A minibinder against dTDP-4-dehydrorhamnose 3,5-epimerase

The target was dTDP-4-dehydrorhamnose 3,5-epimerase from Parvibaculum sp.

Target sequence: MTPLASHFDSRGDLTEIFRQSWTREFQALQWNLVRSEANTLRGFHVHPRHHDYLVMVDGLMQIALKDMRPGSPTENLAVTLSLDAAIPASIAIPPGVGHGFYFPDKAIHIYSVSEYWSREEEIGCRWDDPELGISWGAPDAMLSHRDETAGTYSKMLTEYIARTERLFHENAGTAHA

Starting binder sequence: RRRRFDSDEDMLRQVLEAVERDEPFTPEEVDEIVRHAARGELSEKLNSADLSIQITFAAKQGSPEALRRVLKAYLRKLR

Structure prediction before any mutation:
């Protein structure tokens, strides 16, 4: 999580939310604006290839993260954070870090992705799966149909590992070309 | 040795030097690292989203061992 600088004058304020020069790890290719009703939960998801870069515009996001990457120094660790529009900050979520977002009240956030949408980037599980190990404090959260019908964390992890292994094999082949 | 942190850049430098020398963190140093991570003060200086998120995981767990693993992995990547 990175604090953002706000600049104030008599007309109001300005906060730069992203410059491509701030990172060498990803390109912000597509930006989305999301409006969430109170008691909305989005997740739990992981992406094999892309970074998400998020900023709150209004309200509060409770973020849950889990490092799903085999061999990572933080493999299997899970945490929760808050991202509050009143305290401007950004978060970049790398590939292989599982994430979900809970909005206790109405909220607006914007985010970028470093790859255009594809079905192969849409891996997930039930937000409340016991093996996930995340305590949300969000009973009866409103979910999308896809998130409501998602499977287990074990299946999510197996799918993520399998897709990551295919991508590694493909890149190793092309790197020698 | 007790380390004092005057800025985020100074803290990162001192923490990395301690890891290179295989020096343990004191409870007070872990608390200071956790405070900086919780305020988001490390991520700009790290120039790495991956390292930033891994430090966040280690700090929120209160795990000096996880923090050391993260920082050692980072140092190997620089070499």
């Amino acid at each position: 999580m990175t604090p953002l600088a706000s600049h104030f004058d008599s007309r109001g304020d300005l906060t730069e939310i992203f410059r491509q020069s701030w990172t060498r790890e990803f390109q912000a290719l597509q930006w989305n604006l999301v409006r969430s009703e109170a008691n909305t939960l989005r997740g739990f998801h992981v992406h094999p290839r892309h970074h998400d870069y998020l900023v709150m515009v209004d309200g509060l996001m409770q973020i849950a993260l889990k490092d799903m990457r085999p061999g990572s120094p933080t493999e299997n660790l899970a945490v929760t954070l808050s991202l509050d529009a009143a305290i401007p900050a950004s978060i970049a979520i790398p590939p292989g870090v599982g994430h979900g977002f809970y909005f206790p009240d109405k909220a607006i956030h914007i985010y970028s992705v470093s790859e255009y949408w594809s079905r192969e980037e849409e891996i997930g599980c039930r937000w409340d799966d016991p093996e996930l190990g995340i305590s949300w404090g969000a009973p009866d959260a409103m979910l999308s149909h896809r998130d409501e019908t998602a499977g287990t964390y074990s299946k999510m992890l197996t799918e993520y590992i399998a897709r990551t292994e295919r991508l590694f094999h493909e890149n190793a082949g092309t790197a020698h070309a | 040795r007790r380390r004092r942190f005057d800025s985020d850049e100074d803290m990162l430098r001192q923490v990395l030097e301690a890891v290179e020398r295989d020096e343990p963190f004191t409870p007070e140093e872990v608390d200071e690292i956790v405070r900086h991570a919780a305020r988001g003060e490390l991520s700009e200086k790290l120039n790495s989203a991956d390292l930033s998120i891994q430090i966040t995981f280690a700090a929120k767990q209160g795990s000096p061992e996880a923090l050391r693993r993260v920082l050692k992995a980072y140092l190997r990547k620089l070499r």

All structures and effects on binding described here were computed, and are plausible guesses rather than measurements.

1. The first design carried Lys60→Glu in binder helix 4, where the lysine lay against target Val79 and Leu81. The replacement was predicted to be harmless, and the starting binder remained the parent. Glutamate touched the same residues, suggesting that this hydrophobic patch used the side chain's carbon stem and cared little about its charge.

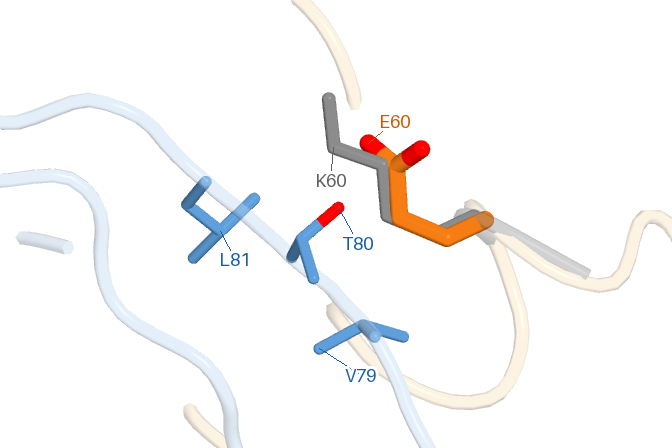
Lys60→Glu beside target Val79, Thr80 and Leu81, with the old side chain gray, the new one orange and target residues blue. These views use one predicted model apiece and draw its polar contacts as dashes; the text follows the consensus of the predictions, so the two can differ.

2. Gln54→Asn shortened a helix 4 residue that hydrogen-bonded to target Ser72 and rested on Pro73 and Thr74. Predicted affinity hardly moved, and the parent was kept. Asparagine bonded instead to target Arg69 and Thr74, while binder Ile53 lost contact with target Ile91. One set of polar partners apparently substituted for another.

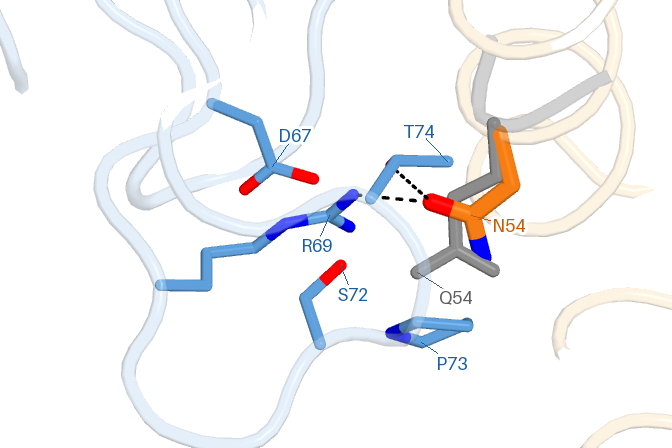
Gln54→Asn among target Arg69, Ser72, Pro73 and Thr74.

3. Val34→Leu in helix 2 was combined with Ser52→Asn in helix 4. The valine had no consistent target contact, and the serine only grazed target Met1. The modelled interface improved, and this design became the parent. Leu34 likewise found no steady partner, and Asn52 merely brushed target Thr2, so the contacts neither explained the gain nor showed which replacement produced it.

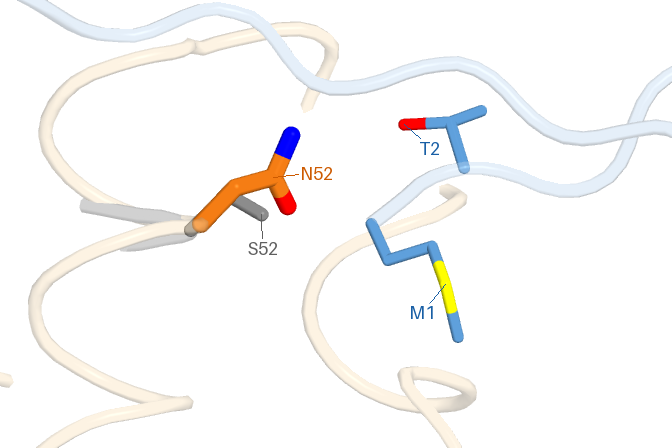
Ser52→Asn near target Met1 and Thr2.

4. Asp50→Ala and Ile53→Leu were made together in helix 4. The aspartate formed a salt bridge with target Arg69, and the isoleucine nestled against target Leu65, Ile91, Pro94 and Val97. Predicted affinity fell sharply, and neither replacement was kept. The binder could no longer be placed reliably on the target. Loss of the carboxylate, altered branching in the hydrophobic patch, or both could have been responsible.

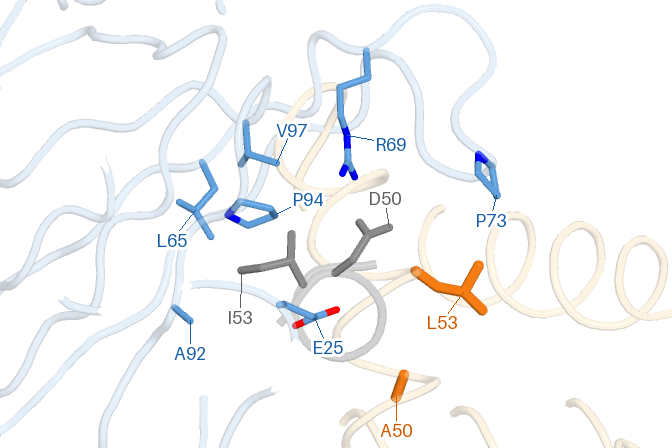
Asp50→Ala and Ile53→Leu, superimposed on the parent's pose, with target Glu25, Leu65, Arg69 and Pro94.

5. Ala49→Tyr enlarged a residue early in helix 4 whose only contact was a hydrogen bond from its backbone to target Glu25. Predicted affinity rose markedly, making this the new parent. Tyrosine kept that bond and reached Thr23, Phe26, Tyr53 and Ala92 of the target, probably covering a partly aromatic surface beyond the reach of a methyl group. Binder Asp50 also exchanged its salt bridge to target Arg69 for contacts with Glu25 and His51, and binder Gln54 stopped touching target Thr74.

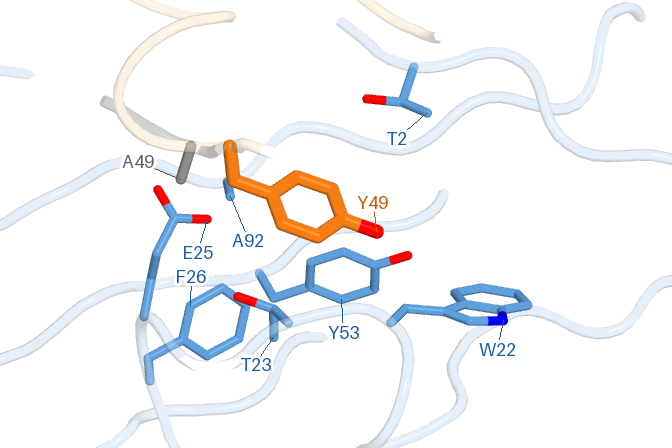
Ala49→Tyr with target Thr23, Glu25, Phe26, Tyr53 and Ala92.

6. In helix 5, Ala73→Tyr replaced a binder residue that lightly touched target Pro73. The change was expected to hurt and was dropped. Both the tyrosine and binder Gln54 now lay against that proline. These added contacts did not account for the loss, but showed that more contact need not mean a better prediction.

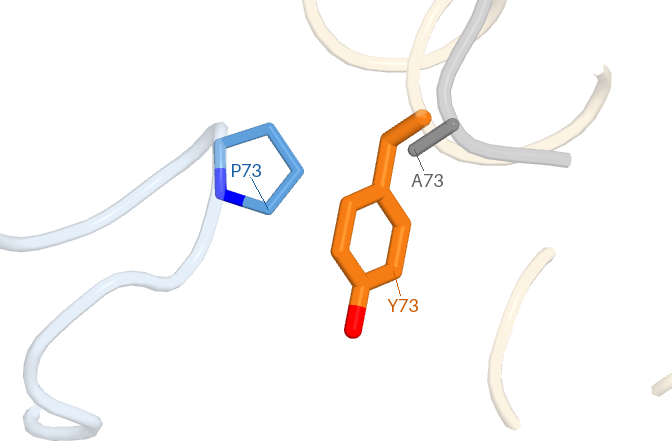
Binder Ala73→Tyr next to target Pro73.

7. This design paired Glu44→Arg in helix 3 with Lys60→Glu. Glu44 skimmed target Pro3, and Lys60 leaned on target Val79. The two charge reversals were predicted to be harmless but offered no gain, so the parent stood. Both contacts persisted, while binder Thr56 gained a hydrogen bond to the target Met1 backbone and binder Ile53 left target Leu65. Charge seemed to matter little at these sites.

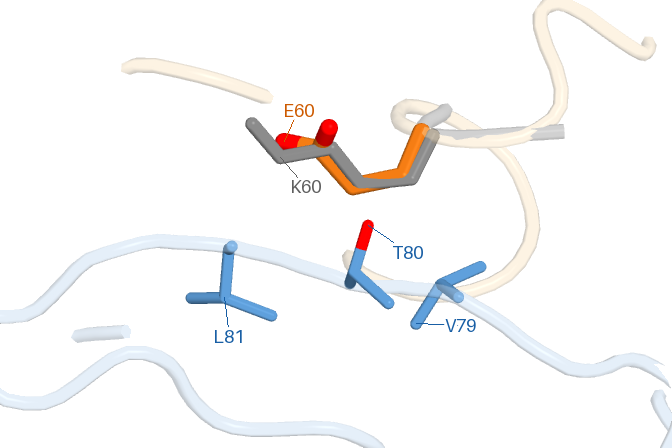
Lys60→Glu with target Val79, Thr80 and Leu81.

8. Ser48→Gly removed a side chain in the loop before helix 4 that hydrogen-bonded to target Glu25. The modelled interface deteriorated, and serine was retained. Glycine made only glancing contact with the glutamate. The missing bond was a likely cause, although a more flexible loop may also have contributed.

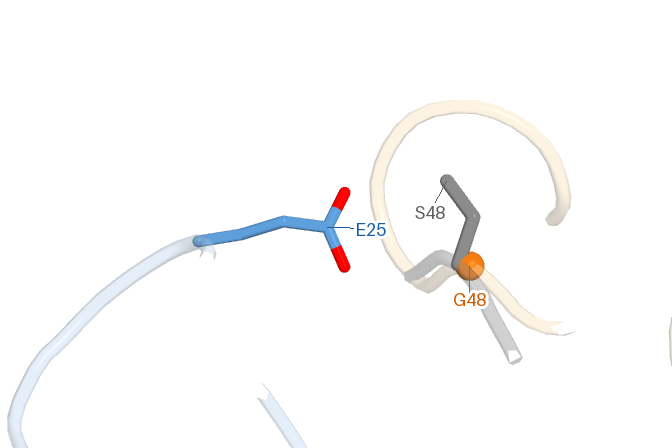
Ser48→Gly beside target Glu25.

9. Binder Ile53→Tyr put an aromatic ring where the isoleucine met target Leu65, Ile91 and Pro94. It was predicted to be very harmful and was discarded. No dependable arrangement of the complex emerged. The nonpolar site presumably had too little room for the ring, or no suitable partner for its hydroxyl.

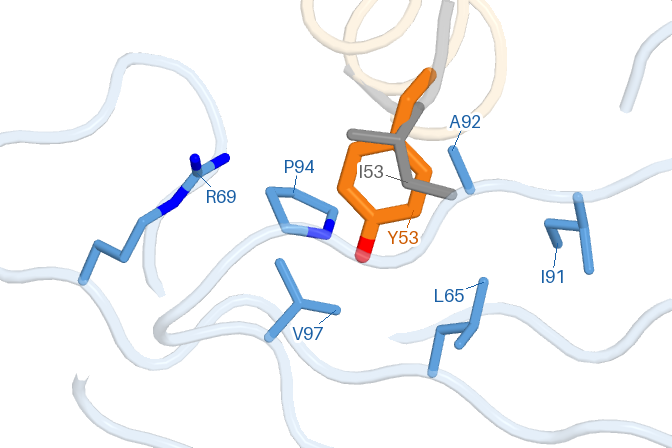
Binder Ile53→Tyr among target Leu65, Ile91, Pro94 and Val97.

10. Gln54→Phe was accompanied by Val70→Leu in helix 5. The glutamine hydrogen-bonded to target Ser72, while the valine just reached target Pro73 and Thr74. Predicted affinity dropped steeply, leaving the parent in place. The binder's position became uncertain, so new contacts could not be assigned. Losing the polar bond or crowding this target loop might explain the result, but neither replacement was tested alone.

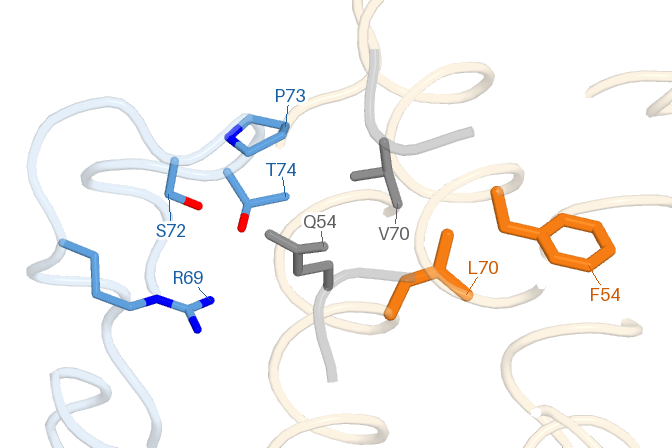
Gln54→Phe and Val70→Leu, overlaid on the parent's pose, with target Arg69, Ser72, Pro73 and Thr74.

11. Asp50→Ala was next made alone. In the parent, the aspartate hydrogen-bonded to target His51 and, through its backbone, to target Glu25, against which it lay despite their like charges. The replacement was expected to hurt severely and was not adopted. The complex again lacked a reliable geometry. The aspartate's polar interactions apparently outweighed any repulsion, and their loss might have sufficed to explain design 4, although the partners there differed.

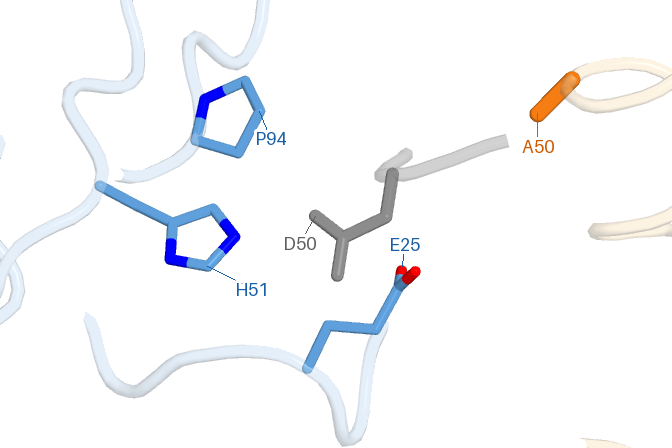
Asp50→Ala, superimposed on the parent's pose, with target Glu25, His51 and Pro94.

12. Arg39→Trp in helix 2 was joined by Asp50→Tyr. The arginine had no persistent target contact, whereas the aspartate engaged target Glu25 and His51. The modelled interface deteriorated greatly, and the parent was kept. Trp39 rested on target Pro3, and Tyr50 preserved both hydrogen bonds while reaching target Phe26 and Pro94. Contacts also shifted along helix 4, where Asn52 lost a bond to target Thr2. No contact clearly explained so large a loss; position 50 may have needed a small acidic residue, though tryptophan could have shared the blame.

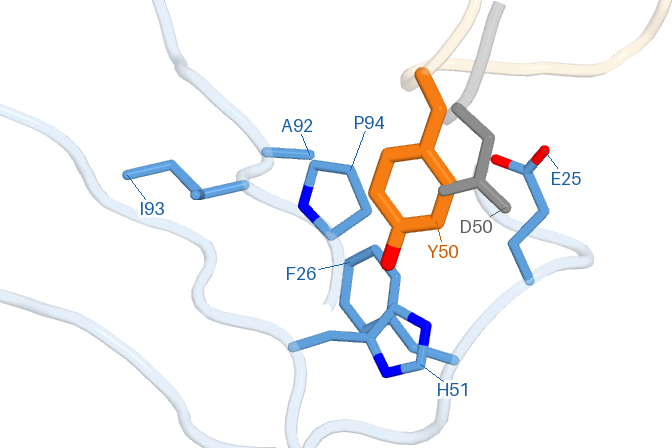
Asp50→Tyr with target Glu25, Phe26, His51 and Pro94.

13. Phe57→Leu trimmed a helix 4 side chain that spanned target Leu65, Lys66, Asp67, Thr74, Leu77, Val79 and Val97. The replacement was predicted to be helpful and was carried forward. Leucine retained target Leu65, Asp67, Thr74 and Val79, while binder Asn52 settled against target Met1 and binder Thr56 bonded to that methionine's backbone. A smaller hydrophobic group may have let the helix seat more comfortably.

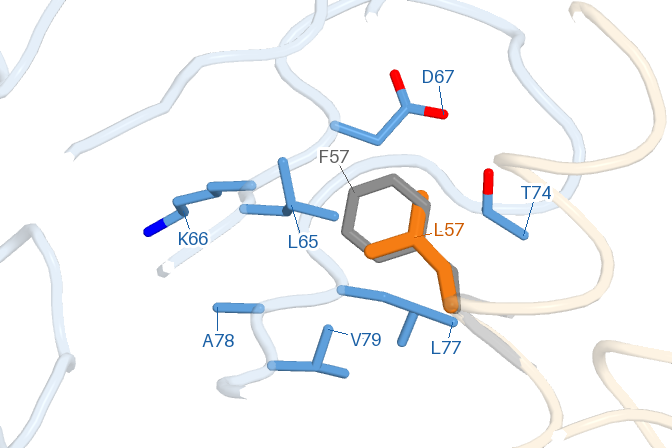
Phe57→Leu among target Leu65, Asp67, Thr74, Leu77 and Val79.

14. Gly40→Tyr and Ser48→Tyr altered two binder loop positions. The glycine grazed target Met1 and Pro3, and the serine bonded to target Glu25. Predicted affinity fell far below the parent's, and both were rejected. Tyr40 met target Trp22, while Tyr48 bonded to target Thr2 and, by its backbone, to Glu25. Binder Asp50 left target His51 for Arg69. The bulky rings may have disturbed this polar network or strained the loops, but their separate effects were unknown.

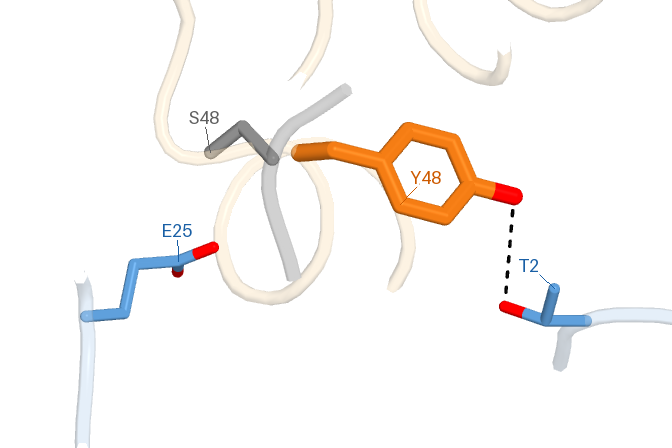
Ser48→Tyr near target Thr2 and Glu25.

15. Arg39→Gln neutralized a helix 2 residue that, in this parent, brushed target Met1 and Pro3. It was predicted to be harmful, so arginine stayed. Glutamine held no steady contact. Binder Thr56 traded its bond to target Met1 for contact with Leu81, and binder Leu57 lost target Leu65 and Asp67 while gaining Ala78. The effect may therefore have been indirect, through the seating of helix 4.

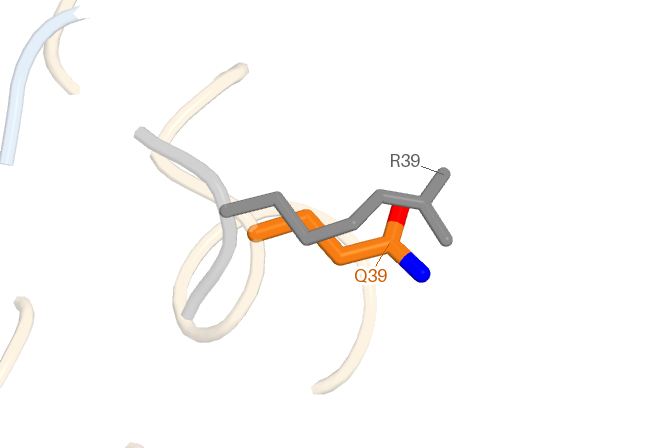
Arg39→Gln, with no target residue near enough to be drawn.

16. Tyr49→Ala removed the ring that lay against target Thr23, Phe26, Tyr53 and Ala92. Predicted affinity fell, and tyrosine was retained. Alanine kept only the backbone bond to target Glu25, and binder Asp50 switched from target His51 back to Arg69. This reversal supported the inference that the ring both supplied packing and influenced its neighbour's partners.

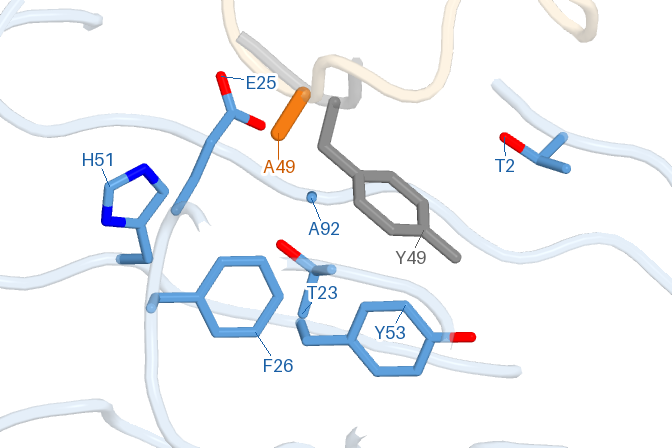
Tyr49→Ala with target Thr23, Glu25, Phe26, His51, Tyr53 and Ala92.

The best binder was design 13, which carried Val34→Leu, Ala49→Tyr, Ser52→Asn and Phe57→Leu. Its interface was modelled with confidence, and its predicted affinity was far above that of the starting binder.

Final binder sequence: RRRRFDSDEDMLRQVLEAVERDEPFTPEEVDEILRHAARGELSEKLNSYDLNIQITLAAKQGSPEALRRVLKAYLRKLR

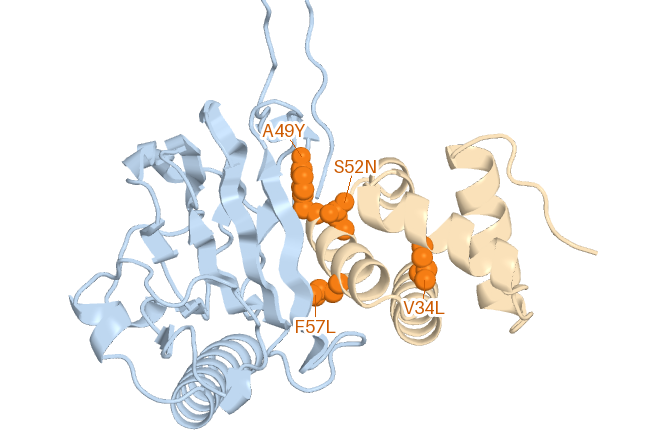
The whole final complex, with the target pale blue, the binder pale orange and side chains that differ from the start as orange spheres.

The predictions favored an interface carried by binder helix 4 and the loop before it. The clearest gain came from tyrosine at position 49, on the surface around target Phe26 and Tyr53. It was best flanked by small polar residues: Ser48 bonded to target Glu25, and Asp50 to target His51 and Glu25. Farther along, medium-sized aliphatic side chains suited the patch around target Leu65, with isoleucine preferred to tyrosine at binder position 53 and leucine to phenylalanine at 57. Position 54 accepted either amide, and position 60 either charge. Binder Asn52 and Thr56 bonded to the backbone of target Met1, and binder Gln61 and Arg69 to those of target Ala78 and Pro73, though none was tested individually.

The predictions disfavored stripping down the side chains at binder positions 48 to 50, placing tyrosine at 53 or 73, and exchanging Arg39 for glutamine. Paired replacements that brought aromatic rings to positions 39 and 50, 40 and 48, or 54 (with leucine at 70) also fared very poorly. Of the positions tried, only 49 was predicted to reward a new ring.